Designing a nanobody against tRNA 2-thiouridine synthesizing protein A

A histidine sits partway along one strand of the target, tRNA 2-thiouridine synthesizing protein A from Rhodospirillaceae, close to a proline-rich stretch of its N-terminal loop. That was where the starting nanobody sat. The structures and binding effects described here were all predicted by computer, and none was measured in a laboratory.

The target: MTATDPPNADRTADRVLDARDLRCPLPVLRARKVLVGMEAGAVLEVCANDPASVEDFRRFCEQGAADLVAQHAEGDGLYRHWLRRRPA

The starting nanobody: EVQLVESGGGLVRAGGSLRLSCAASLRFSFSSNYNMGWFRQDPGKEREFVAAINSIDGSTSYPDSVKGRFTISKDNARNAVYLQMNNLKPEDTAVYYCAVWGTGGTRSFYLVYWGQGTQVTVSS

Numbering runs sequentially along each chain and follows no antibody scheme. The binder's CDR3 and following framework formed backbone hydrogen bonds with the target's Gln71, Ala73 and Gly75, on either side of that histidine, His72. The binder's Phe39, Phe49 and Trp101 covered the target's Pro6 and Pro7, and its Arg47 made a salt bridge with the target's Glu74. Each design made substitutions in the template, meaning the best binder so far. Below, substituted residues are always the binder's, and their contacts the target's.

The first design combined Ala52Ser in CDR2 with Tyr110Phe, Leu111Tyr and Tyr113Arg in CDR3. Ala52 had no steady partner, Tyr110 lay against Leu68, Leu111 against Val54 and Gln71, and Tyr113 against Ala73. Under these substitutions, predicted binding was far worse. The binder had no reliable placement, so no single culprit could be identified.

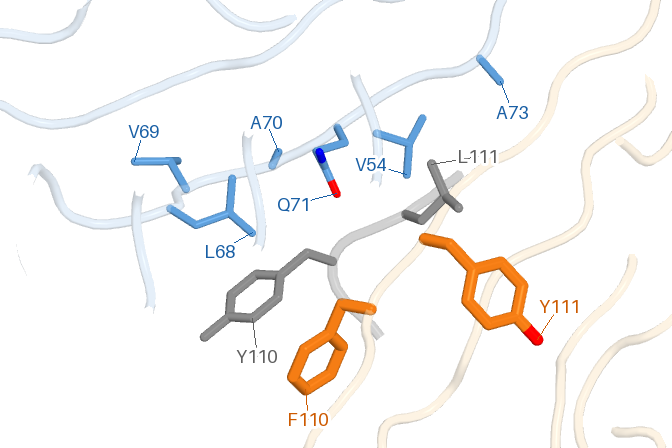
Tyr110Phe and Leu111Tyr overlaid on the template's pose near Val54, Leu68 and Gln71, with old side chains gray, new ones orange and target residues blue. Each close-up shows one of several predicted models, with close polar atoms joined by dashes; a bond that most other predictions lack is treated as absent in the text.

Next came Asn35Ala in CDR1, Ser59Arg in CDR2, and Phe109Trp and Tyr110Trp in CDR3. Asn35 grazed Thr4, Ser59 and Phe109 had no regular contacts, and Tyr110 touched Leu68 and hydrogen-bonded to Gln71's backbone. Predicted affinity increased, and this became the template. Trp109 reached Arg58, Leu68 and Val69, while Trp110 met Met1, Pro7 and Ala70 and added a backbone bond to Val69. Ala35 touched Ala3, Arg59 brushed Thr4, and Leu111 left Val54. The broad indole rings plausibly helped by covering more nonpolar surface, though the four changes shared the result.

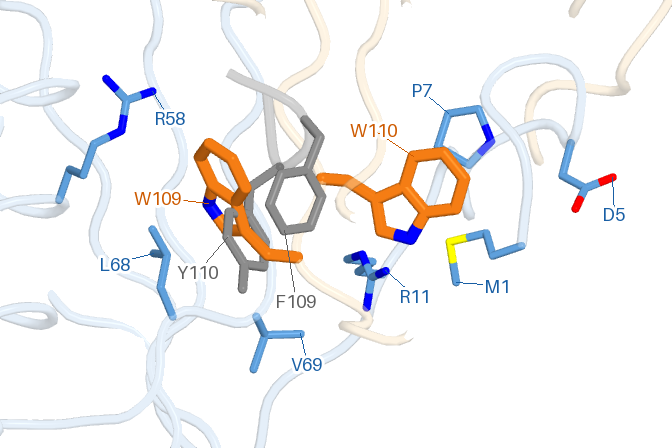
Tyr110Trp and Phe109Trp with Met1, Pro7, Arg58, Leu68 and Val69.

Arg59Ser, Ser108Arg, Trp110Glu and Val112Tyr followed. Arg59 and Ser108 only skimmed Thr4 and Met1, respectively, whereas Trp110 and Val112 both rested on Pro7 and bonded to the strand's backbone. The resulting binder was predicted to be much looser than the template, and its position was uncertain. A charge on a nonpolar patch, or crowding at 112, could have been responsible.

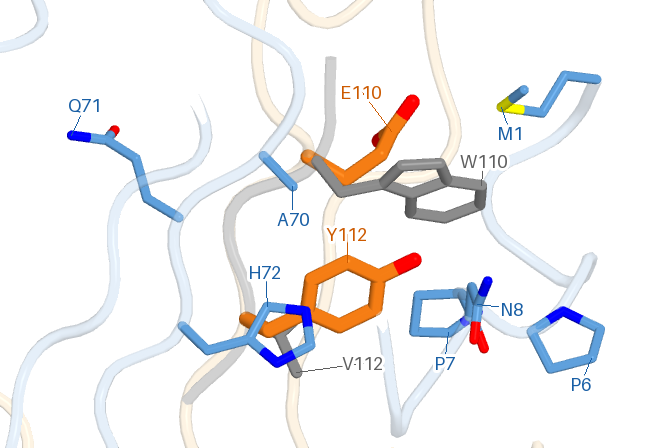
Val112Tyr and Trp110Glu overlaid on the template's pose near Pro7, Ala70 and His72.

Trp110Ile by itself replaced the ring touching Met1, Pro7 and Ala70 with a shorter, branched side chain. Under it, modelled binding was far worse, with no dependable pose. Being hydrophobic was apparently not enough here, and the indole's reach between loop and strand may have mattered.

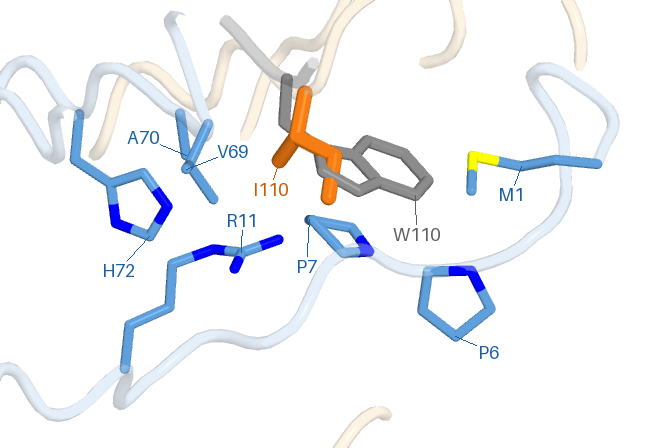
Trp110Ile overlaid on the template's pose near Met1, Pro7 and Ala70.

In CDR2, Asn54Ser and Ser61Asp changed two residues that brushed Thr4, with Asn54 also near Ala3. Predicted affinity roughly matched that of the template, which was kept. Ser54 lost its light contacts and Asp61 settled against Thr4, suggesting a tolerant edge of the interface.

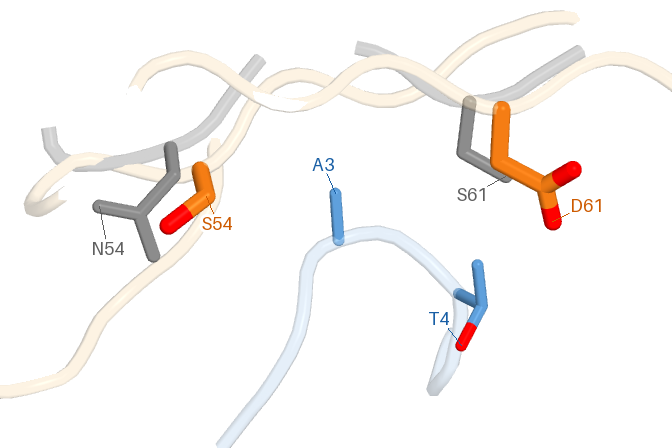
Ser61Asp and Asn54Ser beside Ala3 and Thr4.

Tyr113Thr removed the CDR3 ring that lay on Ala73. The result was predicted to be a much looser binder, without a trustworthy placement. One small contact hardly explained so large an effect, so the tyrosine may also have supported the loop's shape.

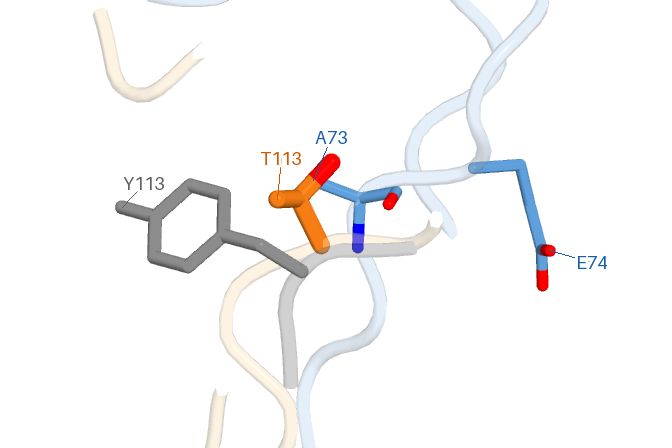
Tyr113Thr overlaid on the template's pose near Ala73 and Glu74.

Thr103Glu put a negative charge on a CDR3 residue that touched Met1. Under this substitution, predicted binding was worse. Glu103 still touched Met1, and Trp109 even gained Ala70, so the contacts gave no clear reason. Partly shielding a carboxylate from water may have carried a cost.

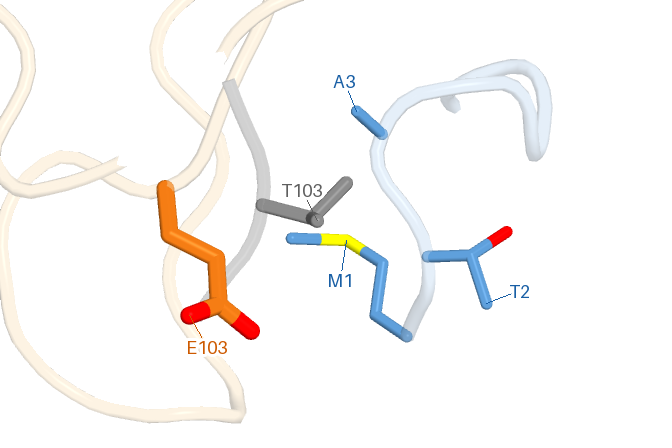
Thr103Glu beside Met1, Thr2 and Ala3.

Val112Leu added one carbon to the side chain lying against Pro7 and His72. Computed affinity fell sharply relative to the template. Leu112 kept both contacts and the backbone bonds to Gln71 and Ala73, leaving the drop unexplained by contacts alone. Leucine may have fitted the space less well, and it favors a strand conformation less than valine does.

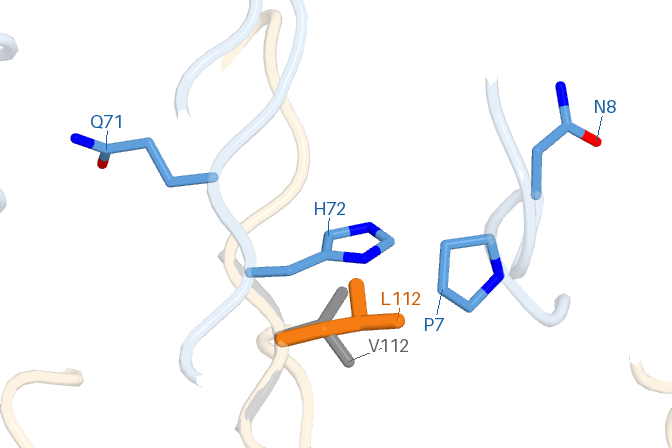
Val112Leu with Pro7, Gln71 and His72.

Val112Asn offered Pro7 and His72 a polar amide in place of valine's methyl groups. This binder was predicted to be far looser than the template and could not be placed with confidence. Asparagine is a poor strand former, and burying its amide was probably costly.

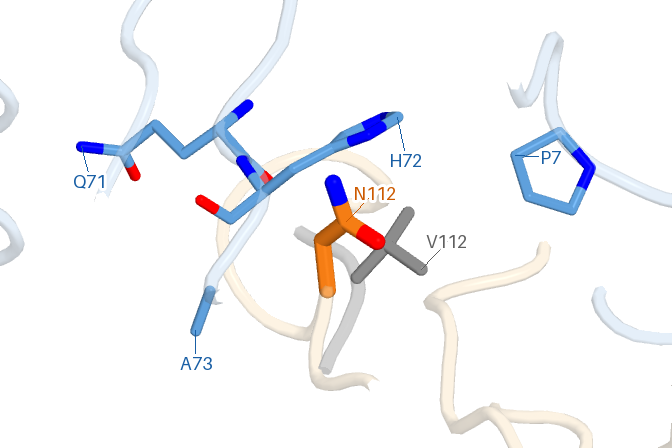
Val112Asn overlaid on the template's pose near Pro7 and His72.

Gly102Trp added a large ring at a CDR3 position with no lasting target contact. Under it, predicted binding was better, and the design became the template. Trp102 made no steady contact either, so any benefit was presumably indirect, perhaps from restricting a flexible loop.

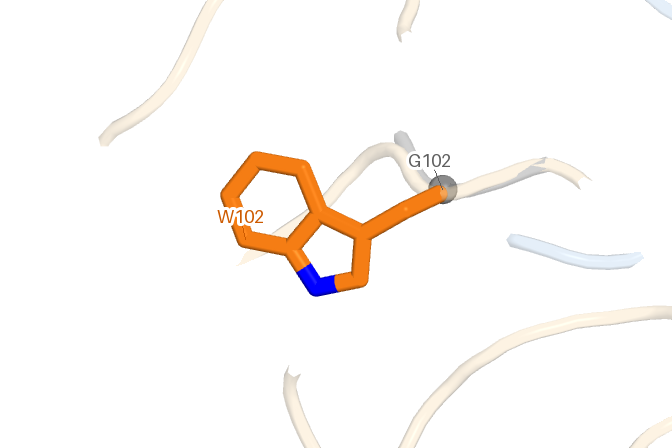
Gly102Trp, with no target residue close enough to draw.

Ser61Gly was paired with Val112Thr. Ser61 grazed Thr4, and Val112 still lay against Pro7 and His72. Predicted affinity decreased relative to the template. Thr112 kept valine's contacts, but Gly61 left Thr4, Thr103 left Met1 and Trp110 left Ala70. Threonine has valine's shape but brings a hydroxyl, which may have suited this spot poorly, although the glycine could also have contributed.

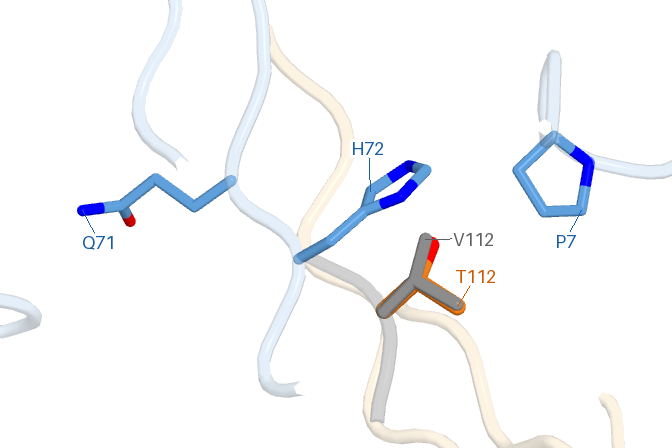
Val112Thr with Pro7, Gln71 and His72.

Four CDR3 neighbors then changed together through Trp109Phe, Trp110Tyr, Leu111Ile and Val112Ile. Trp109 covered Arg58, Leu68 and Val69, and Trp110 now spanned Met1, Asp5, Pro6, Pro7 and Ala70. Leu111 touched Gln71, and Val112 held its usual place. The outcome was a much looser predicted binder. The isoleucines preserved their predecessors' contacts, but Phe109 touched just Leu68 and Ala70, and Tyr110 retained only Pro7 and the backbone bond to Gln71. The smaller rings' reduced coverage was a likely contributor.

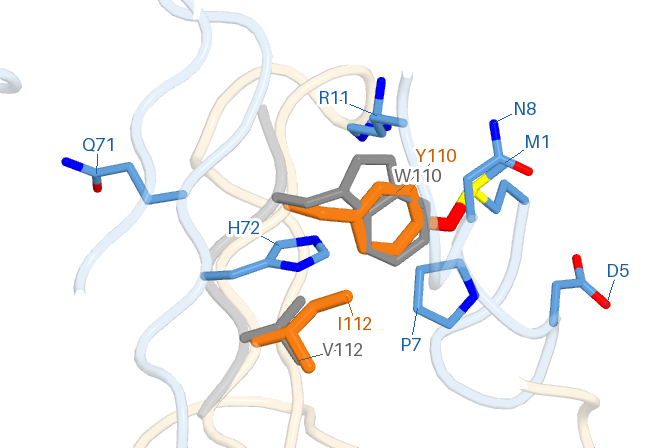
Trp110Tyr and Val112Ile with Met1, Asp5, Pro7, Gln71 and His72.

Another CDR3 design carried Thr103Met, Arg107Tyr, Ser108Met and Leu111Thr. Thr103 touched Met1 and Ser108 skimmed it, Arg107 had no steady partner, and Leu111 lay on Gln71. Under this set, predicted binding was far worse. No convincing pose remained to show which change mattered.

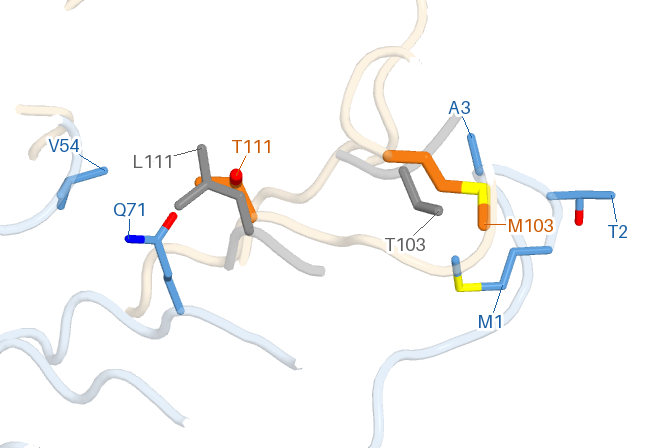
Thr103Met and Leu111Thr overlaid on the template's pose near Met1, Val54 and Gln71.

Thr106Asn and Arg107Lys altered two CDR3 residues that made no consistent contact in the template. Predicted affinity increased, and both were carried forward. Asn106 stayed clear of the target, while Lys107 formed a salt bridge with Asp5. Thr103 lost Met1, and Trp109 lost Arg58 and Val69. The new charge pair was the likeliest benefit, though arginine is positive too, so geometry or the neighboring asparagine presumably played a part.

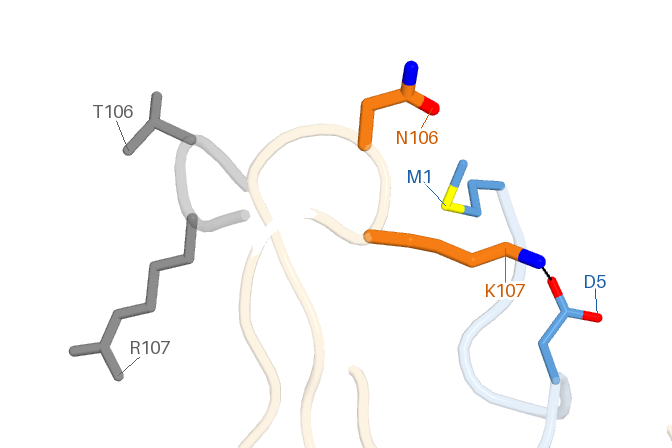
Arg107Lys and Thr106Asn near Met1 and Asp5, with the old binder overlaid on the new pose.

Ser61Gln, Lys107Phe, Trp110Val and Tyr113Val came next. Ser61 brushed Thr4, Lys107 paired with Asp5, Trp110 covered Asp5, Pro6, Pro7 and Ala70, and Tyr113 rested on Ala73. The variant was predicted to bind more loosely than the template. Phe107 traded the salt bridge for Met1, Thr2 and Ala3, Val110 lost Asp5 and Pro6, and the binder's Glu1 left Pro51. Gln61 gained a hydrogen bond to Asp5, and Val113 kept Ala73. The pose survived two valines, perhaps because they favor strands, but the new contacts apparently did not repay the losses.

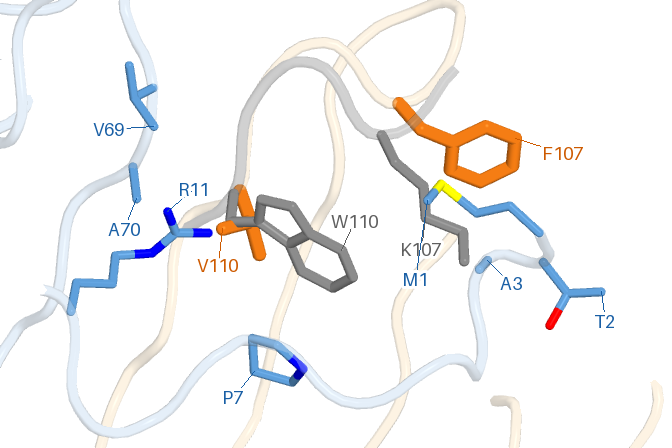
Trp110Val and Lys107Phe with Met1, Thr2, Ala3, Pro7 and Ala70.

Tyr34Trp in CDR1 accompanied Trp109Met. Tyr34 had no regular partner, and Trp109 lay against Leu68. Under the pair, modelled binding was far worse. Trp34 grazed Ala3 and Met109 kept Leu68, but Lys107's salt bridge to Asp5 disappeared. Either substitution might have shifted CDR3.

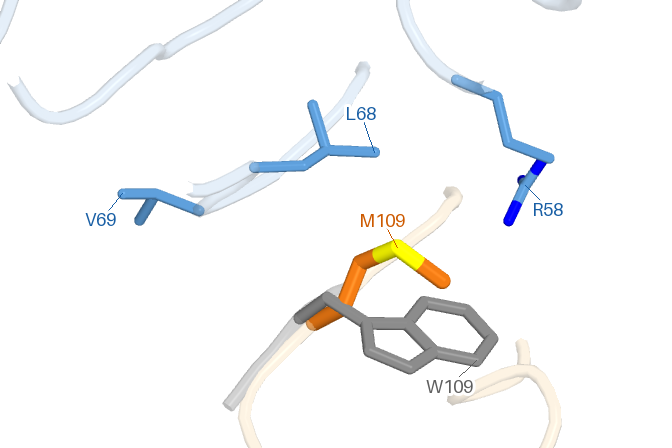
Trp109Met with Arg58, Leu68 and Val69.

Ala52Val enlarged a CDR2 side chain that only just reached Thr4. Predicted affinity was about level with the template, which stayed. Val52 sat more fully against Thr4, again suggesting that extra contact there was worth little.

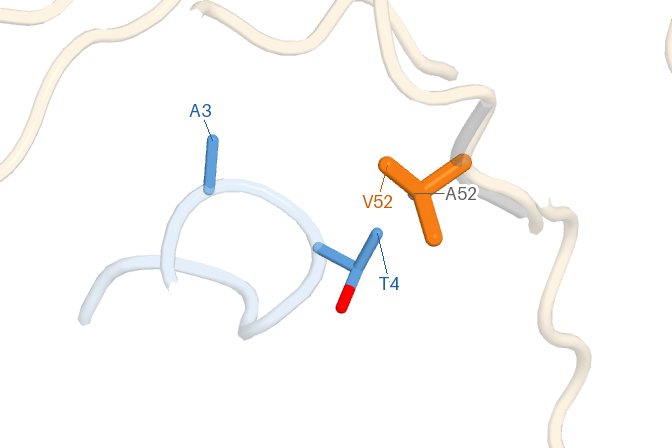
Ala52Val beside Ala3 and Thr4.

Ala52Ser, Ser61Leu, Ser108Val and Tyr113Thr were then combined. Ala52 and Ser61 skimmed Thr4, Ser108 skimmed Leu68 and Val69, and Tyr113 lay on Ala73. The binder was predicted to be much looser, with no reliable pose. Tyr113Thr had done the same alone, making it the leading suspect.

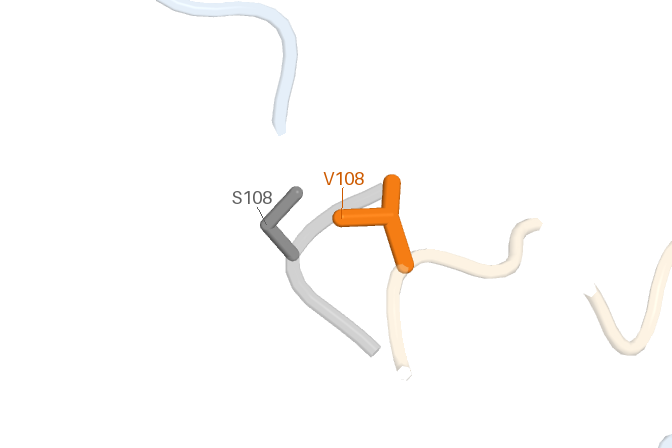
Ser108Val overlaid on the template's pose, with no target residue close enough to draw.

Tyr113Met offered Ala73 a flexible nonpolar chain instead of a ring. Under it, predicted binding was far worse, and the placement was uncertain. Since valine had kept a pose here in a mixed design, a ring was not strictly required for docking, but methionine may have supported the local structure less well than tyrosine.

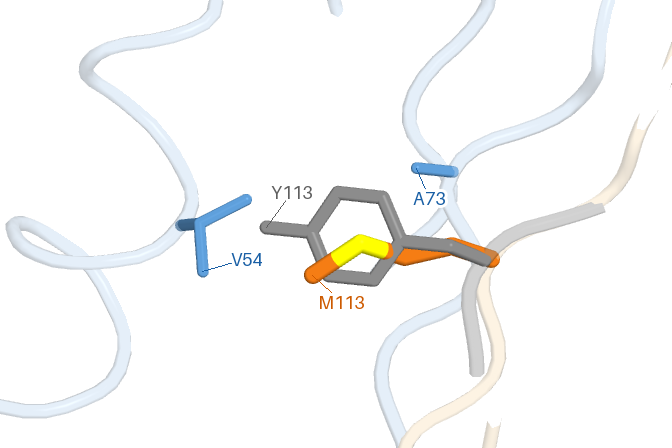
Tyr113Met overlaid on the template's pose near Val54 and Ala73.

The best design overall carried Asn35Ala, Ser59Arg, Gly102Trp, Thr106Asn, Arg107Lys, Phe109Trp and Tyr110Trp. It was predicted to bind far better than the starting nanobody, with a confidently modelled interface.

Its sequence: EVQLVESGGGLVRAGGSLRLSCAASLRFSFSSNYAMGWFRQDPGKEREFVAAINSIDGRTSYPDSVKGRFTISKDNARNAVYLQMNNLKPEDTAVYYCAVWWTGGNKSWWLVYWGQGTQVTVSS

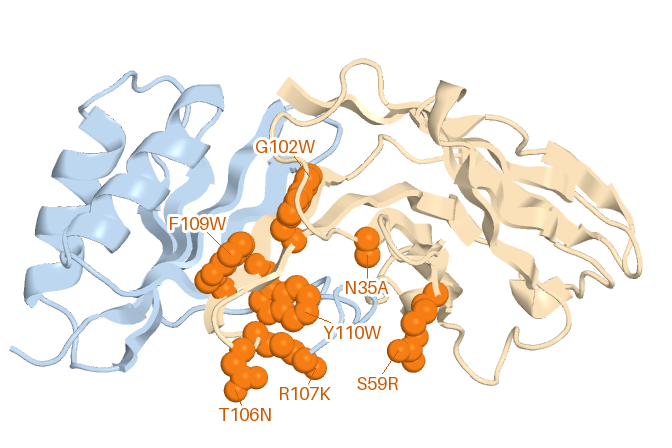
The final complex, with the target pale blue, the binder pale orange and side chains that differ from the start as orange spheres.

The predictions favored a binder whose residues 110, 112 and 114 paired backbone to backbone with the target's Val69, Gln71, Ala73 and Gly75. On the binder, that meant tryptophan at 110 to reach the target's prolines, compact nonpolar valine at 112 against Pro7 and His72, and tyrosine at 113 over Ala73. The best design also placed Trp109 on the target's Leu68, Lys107 by its Asp5, and a bulky Trp102 off the interface. The binder's Phe39, Phe49, Trp101 and Trp114, and Arg47 with its salt bridges to the target's Asp10 and Glu74, were never varied, so their importance was inferred from contacts alone.

The predictions argued against larger or polar side chains at binder position 112, smaller ones at 109 and 110, threonine or methionine at 113, and glutamate at 103. Added CDR2 contact with the target's Thr4 brought no clear predicted gain.